# Mutating a minibinder against Frankia sigma-70

The target was the RNA polymerase subunit sigma-70 from Frankia, or possibly one domain of it: MAAVHRWRAASSLMAPLADIDEVVDGCGSDTSVQAPLADQRLLFLITEAVGGDADAAHVVLARMMPALVSKASAHARRGHRQFDALYTELISSAWIVITTYPVERRPGKVWINILLDTEQAVFGRPRLADRITVPMTSPLLADRALPVFADHRDPLEELLELLAAARRAGLSPSYLQLLIDLGVHGLSTQDIGDRDGVTDRAVRMRRGRAIRDLTTLLDIPSPNPPPPTRRLPATRSSGRQPTLAGAA

The starting design was a 93-residue minibinder: MKIDFENLTAEQFPRTRYQALRAKAKALANSGDPRNARKAELRGELAMALLKAYVYRGRAKHSEDKIEAEINMLLAELQEERVNELFEQIDAV

Backbone model:
Amino acid sequence: MAAVHRWRAASSLMAPLADIDEVVDGCGSDTSVQAPLADQRLLFLITEAVGGDADAAHVVLARMMPALVSKASAHARRGHRQFDALYTELISSAWIVITTYPVERRPGKVWINILLDTEQAVFGRPRLADRITVPMTSPLLADRALPVFADHRDPLEELLELLAAARRAGLSPSYLQLLIDLGVHGLSTQDIGDRDGVTDRAVRMRRGRAIRDLTTLLDIPSPNPPPPTRRLPATRSSGRQPTLAGAA
Amino acid sequence: MKIDFENLTAEQFPRTRYQALRAKAKALANSGDPRNARKAELRGELAMALLKAYVYRGRAKHSEDKIEAEINMLLAELQEERVNELFEQIDAV
Repeated sequence: MAAVHRWRAASSLMAPLADIDEVVDGCGSDTSVQAPLADQRLLFLITEAVGGDADAAHVVLARMMPALVSKASAHARRGHRQFDALYTELISSAWIVITTYPVERRPGKVWINILLDTEQAVFGRPRLADRITVPMTSPLLADRALPVFADHRDPLEELLELLAAARRAGLSPSYLQLLIDLGVHGLSTQDIGDRDGVTDRAVRMRRGRAIRDLTTLLDIPSPNPPPPTRRLPATRSSGRQPTLAGAA
Repeated sequence: MKIDFENLTAEQFPRTRYQALRAKAKALANSGDPRNARKAELRGELAMALLKAYVYRGRAKHSEDKIEAEINMLLAELQEERVNELFEQIDAV
């Protein structure tokens, strides 16, 4: 429970909370918790989430889930759409709302603001994708990329969350696939060159461009030189790639 | 027993499995047995890993962007493997 330890050290609001379940309860799932205290705890966690703490983002999402279920159920009863599809959209939109939350402009009423923004995103006009992909993600994950979570977080989870943030910030799909091949699947630049019918040097040049674009989009220092496959999950992957056709 | 993550429905998971895991973790923590305190900690981690797996699968299923969907599926699979490891750790306590 490295995340709860971090939060307890960072805020007296979190000090009485022993584990993840107590954190979710203390954010208002337990209705005996006073509303101002629950809101202060949510504000702390969403501030951490916007600053790059994905564990905080998941806890805030866990706190929202009863309301998201209720909204999905209500809209499924009234509409043309199935509950599972609505709930999936609500979850995806809530994640974006949480990780891009304007904490400086909204220093309170966190629970209701997340719910209203999420509901607007799913059931409002279809402009959500246009707004969410453009203005919101570059500075949010710099702290996660740079400093602090190496000792207490799975490096592969950190890498994958960084790549997801880079995609939302506008990194091209071809560069992102290259970084996944190198950093997640453990292919060498030679392996990729052999697969794609290009030279190892051409792949290394593409890697350099991909890393530069990523670090620019996320506003983090560019590494010097690019690391090879330092956080390779080779033993767990067994060379097998996830099947995207099955997932779609 | 392994959890069938592909058959977790959104309607069932957030209310039944997550709440059931939280209730069991609290009961273990309150029993006064030090082994149960360790089990309670591991069950709290299990509940979070299950939530993460469900959220990542939902984001992957909903995403119109092929590579974002792939990244979210990889994140889900990582959490699902963590769930299986946590079950083994709980059984070992």

The site was mostly helical. Binder helix 1 lay against target M65, F83 and Y87, and helix 2 crossed target H58, I91 and W95. Helix 3 covered a hydrophobic target patch around L160, L176 and I180, bordered by charged E157, E161, R167 and R168.

All structures and binding outcomes here were computed, not measured. Each variant was made from the best design so far, called the template.

## H to Y at position 62, I to F at position 71, L to H at position 78

This variant underperformed the starting design in silico and had no reliable pose. Binder H62 had touched target T88, E89 and S92, binder I71 had filled the hydrophobic patch, and binder L78 had rested on target L156 and E157. A rigid ring at 71 or polarity at 78 may have disturbed the packing.

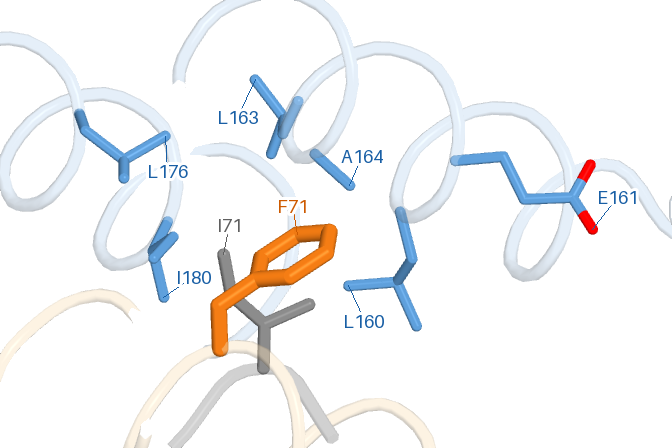
I to F at position 71 near target L160, L163 and I180, with the old side chain gray, the new orange and target residues blue. In every panel, a dashed line is a polar contact in that particular model; only those that persist from model to model count as bonds in the text.

## A to L at position 47

The mutation left computed performance about the same, and the template stayed. Binder A47, in helix 2, had only grazed target D21. The larger leucine found no lasting partner, and some helix 1 packing was lost.

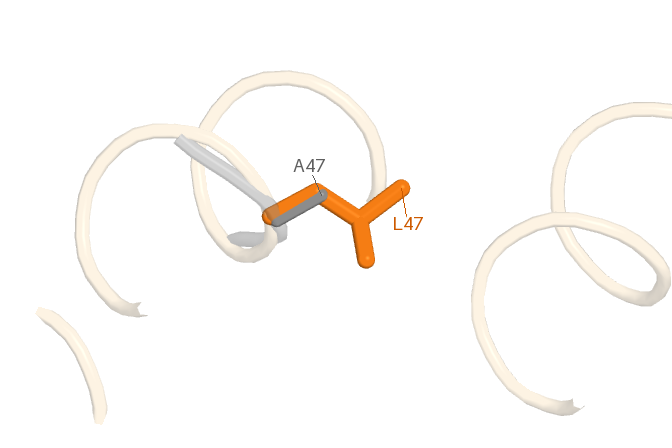
A to L at position 47, with the old binder overlaid on the new pose and no target residue close enough to draw.

## M to I at position 48, V to I at position 55, L to K at position 74

In silico, the combination underperformed, and its placement was uncertain. Binder M48 had packed against target I20, H58 and V59, binder V55 against target L61 and I91, and binder L74 against target L160. Putting charged lysine beside a target leucine was one plausible cost.

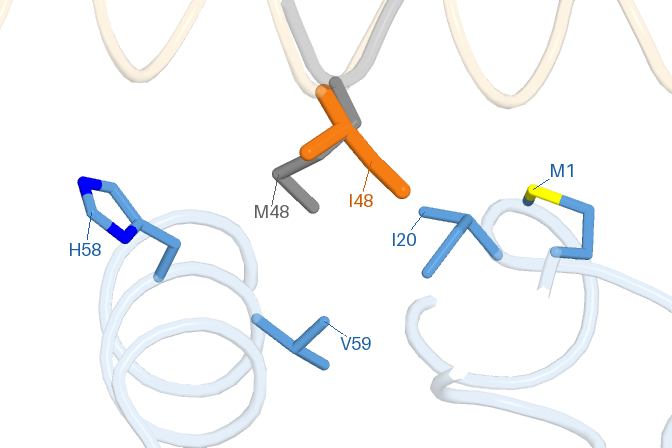
M to I at position 48, overlaid on the template's pose near target I20, H58 and V59.

## G to D at position 58, I to Q at position 67, E to R at position 70

These mutations also underperformed in silico, without a dependable pose. Binder G58 and E70 had hardly reached the target, whereas I67, in helix 3, had nestled among target residues including P173, L176 and I180. Polar glutamine may have suited that surface poorly, though the charge changes could also have mattered.

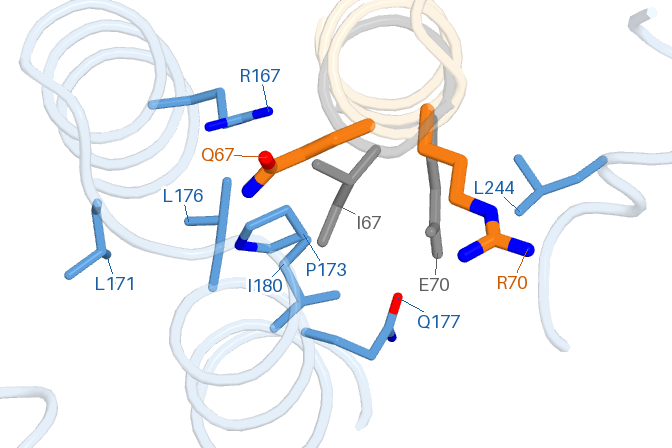
I to Q at position 67 and E to R at position 70, overlaid on the template's pose near target P173, L176 and I180.

## P to N at position 14

Asparagine outperformed proline in silico, and this variant became the template. In helix 1, binder P14 had leaned on target M65, V69 and Y87. N14 kept the packing with target Y87 and added a hydrogen bond to it, which proline's side chain cannot make. Binder F13 and Y18 also settled onto target M65, so both the bond and the repacking may have helped.

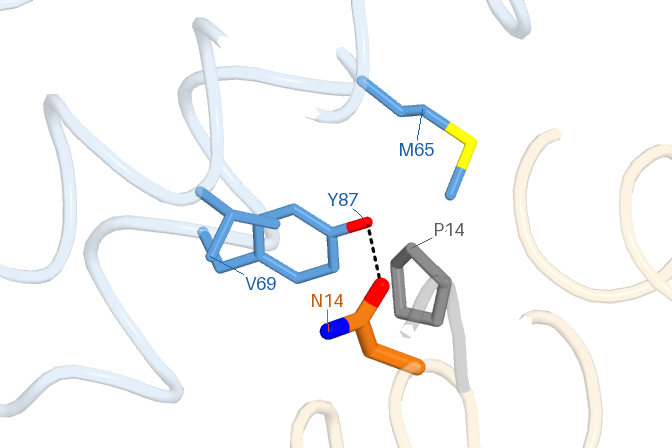
P to N at position 14 beside target M65, V69 and Y87.

## E to L at position 45

The variant roughly matched the template in silico and was not kept. Binder E45, in helix 2, had packed against target M1, which leucine merely brushed. That contact at the chain's end probably contributed little.

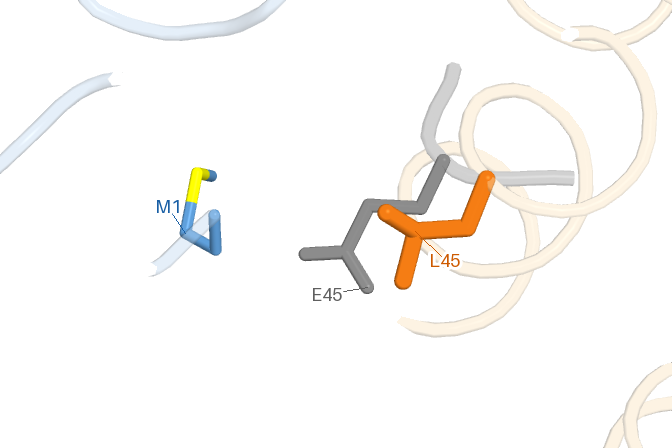
E to L at position 45 beside target M1.

## V to I at position 55, R to H at position 59, L to Y at position 74

Together these underperformed the template in silico. Binder H59 avoided arginine's like-charge encounter with target R168, and binder Y74 gained a hydrogen bond to target H185. However, binder I55 lacked valine's contacts with target H58 and W95, and helix 1 exchanged some salt bridges for others. The losses may have outweighed the gains.

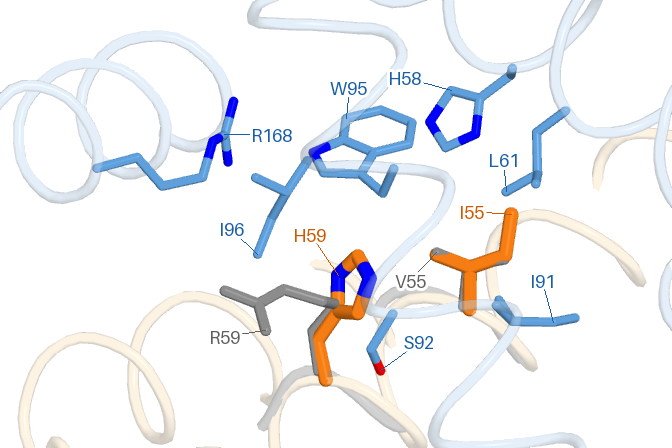
V to I at position 55 and R to H at position 59 near target I91, W95 and R168.

## R to Y at position 17, H to Y at position 62, Q to L at position 79

This set outperformed the template in silico, and all three mutations were carried forward. Binder Y62 packed against target A85 and T88, where histidine had made only glancing contact. Binder L79 replaced a hydrogen bond to target E157 with packing, while position 17 had no steady partner before or after. The added packing may explain the gain, but no mutation was tested alone.

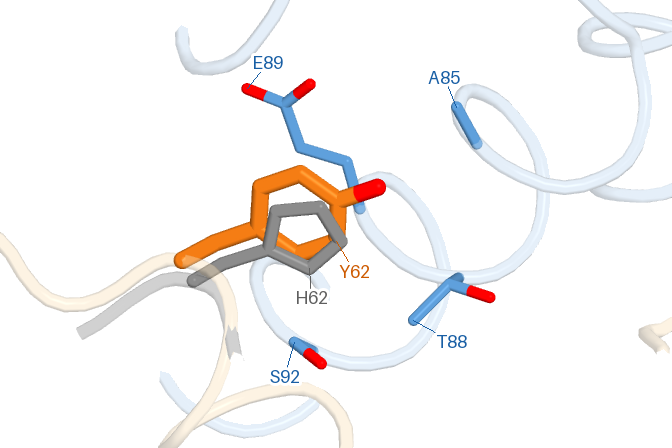
H to Y at position 62 near target A85, T88 and S92.

## V to I at position 55

Alone, this mutation performed on par with the template in silico and was left out. Binder V55 had touched target W95, and isoleucine's extra carbon extended the contact to target I91 and S92. More contact did not translate into better predicted binding.

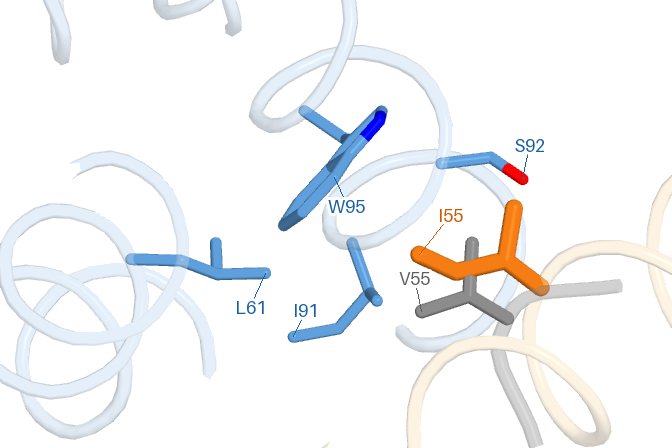
V to I at position 55 near target I91, S92 and W95.

## R to A at position 22, L to D at position 28, K to N at position 52

The variant outperformed the template by a wide margin in silico and replaced it. Binder A22 and N52 made no steady contacts, giving up salt bridges to target D21 and E157, respectively. Binder position 28, previously free of the target, now touched target A2 but brought a negative charge near target D55.

Those local changes did not explain the gain. The pose shifted, however: binder Y17 now packed against and hydrogen-bonded to target H58, and binder N14 reached target M65. Removing binder K52, which had also leaned on target H58, may have helped permit this arrangement.

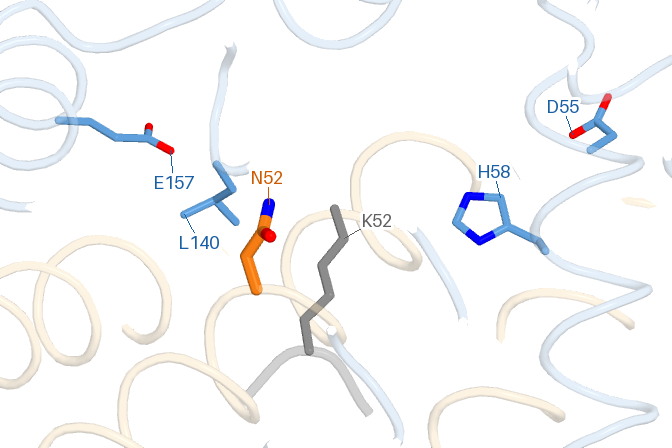
K to N at position 52 near target D55, H58 and E157.

## F to T at position 13, D to K at position 28, Y to V at position 62

This combination greatly underperformed in silico and could not be placed reliably. Lysine at binder position 28 might have relieved repulsion from target D55. Yet binder F13 had covered target M65, and binder Y62 had lain on target Q82, D84 and A85. Small branched side chains probably could not replace those rings.

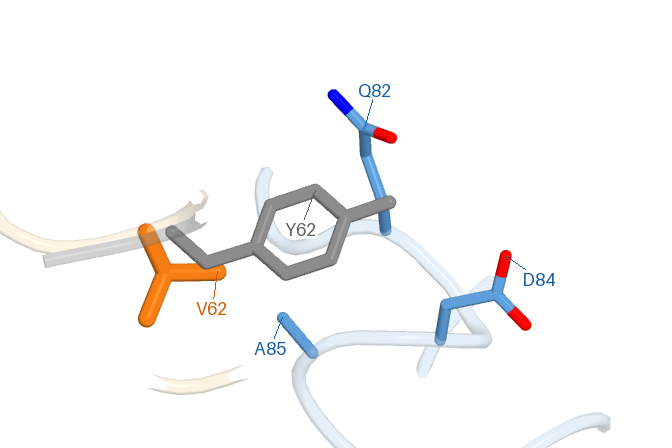
Y to V at position 62, overlaid on the template's pose near target Q82, D84 and A85.

## A to L at position 29, A to R at position 47, M to L at position 48

In silico, the variant underperformed by a large margin. Both alanines had only skimmed the target. Binder L29 found no partner, but binder R47 formed a salt bridge with target D21, and position 48 moved from target W95 to H58. The shifted pose separated binder Y17 from target H58, perhaps costing more than the bridge supplied.

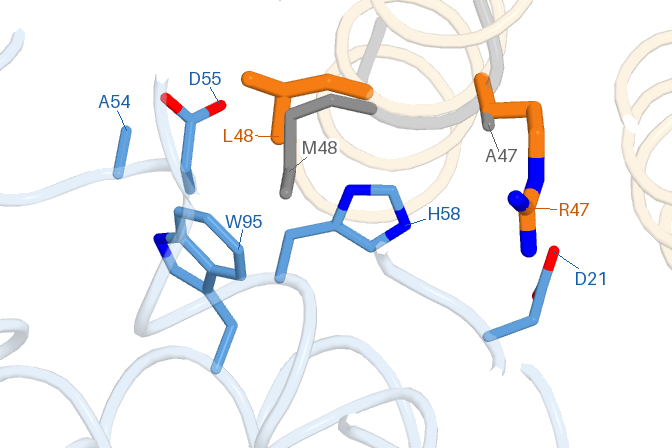
M to L at position 48 and A to R at position 47 near target D21, H58 and W95, with the old binder overlaid on the new pose.

## Y to L at position 17, L to F at position 21, I to K at position 71

These mutations underperformed severely in silico, leaving no trustworthy pose. Binder Y17 and L21 had both contacted target H58, and leucine could not reproduce tyrosine's hydrogen bond. Lysine at 71 introduced a charge where isoleucine had met the target's hydrophobic patch. Disruption of either region could explain the result.

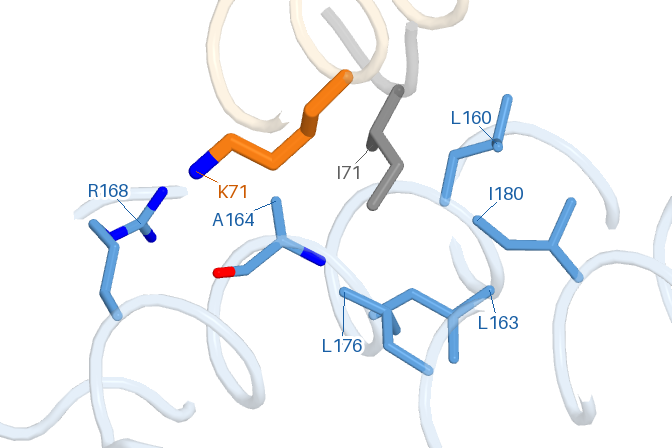
I to K at position 71, overlaid on the template's pose near target L160, L163 and L176.

## Y to E at position 56

Glutamate was about level with tyrosine in silico, so the template stood. Binder Y56, in helix 2, had hydrogen-bonded to target E161, whereas E56 held no steady contact. That bond appeared dispensable.

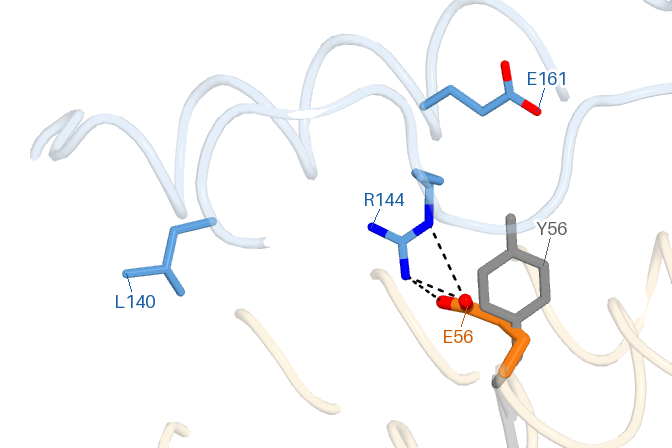
Y to E at position 56 near target L140, R144 and E161.

## A to Y at position 47, V to M at position 55, L to S at position 78

The variant strongly underperformed the template in silico. Binder Y47 gained a hydrogen bond to target D55, and binder M55 kept valine's contact with target S92. In a shifted pose, binder S78 hydrogen-bonded to target H185, abandoning leucine's packing against target L156 and E157, and binder F13 left target M65. The new polar bonds apparently did not compensate for the lost packing.

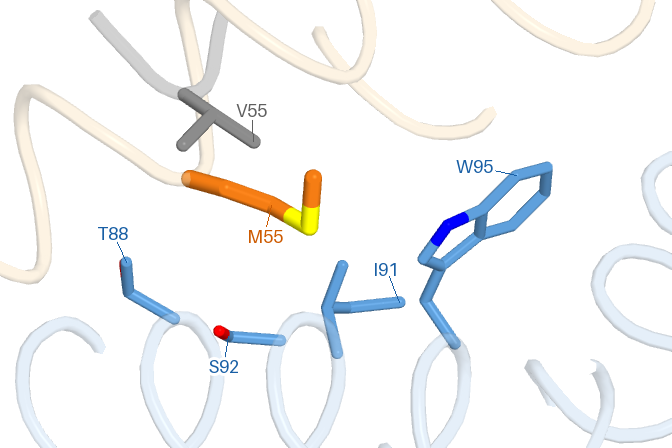
V to M at position 55 near target I91, S92 and W95.

## The final design and what the target wants

The best design far outperformed the start in silico. It carried N14, Y17, A22, D28, N52, Y62 and L79: MKIDFENLTAEQFNRTYYQALAAKAKADANSGDPRNARKAELRGELAMALLNAYVYRGRAKYSEDKIEAEINMLLAELLEERVNELFEQIDAV

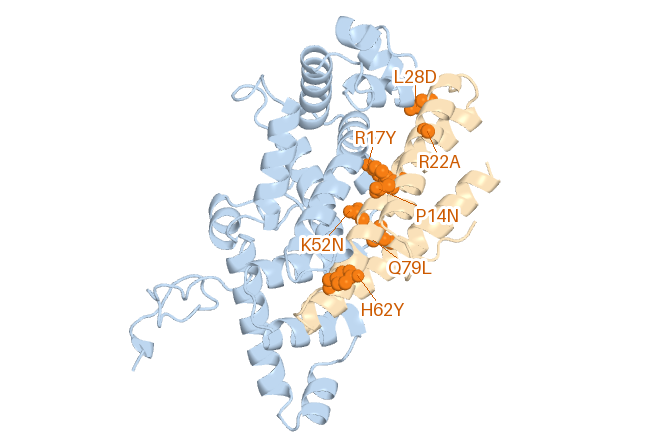
The final complex, with the target pale blue, the binder pale orange and the mutated side chains as orange spheres.

On binder helix 1, the predictions favored an aromatic residue at 13 against target M65, asparagine at 14 bonding to target Y87, and tyrosine at 17 engaging target H58. On helix 2, the favored pose set hydrophobic residues at 48 and 51 against target W95, and tyrosine at 62 near target A85. On helix 3, it placed aliphatic side chains at 67, 71, 74, 75 and 78 along the target's hydrophobic patch.

The predictions disfavored variants that put polar or charged residues at binder positions 67, 71, 74 or 78, or removed the rings at 13, 17 and 62. These lessons came from combined mutations, so each position's share remained an inference. Extra salt bridges were no guarantee of better predicted binding: the best design gave up those at 22 and 52 for smaller, neutral side chains.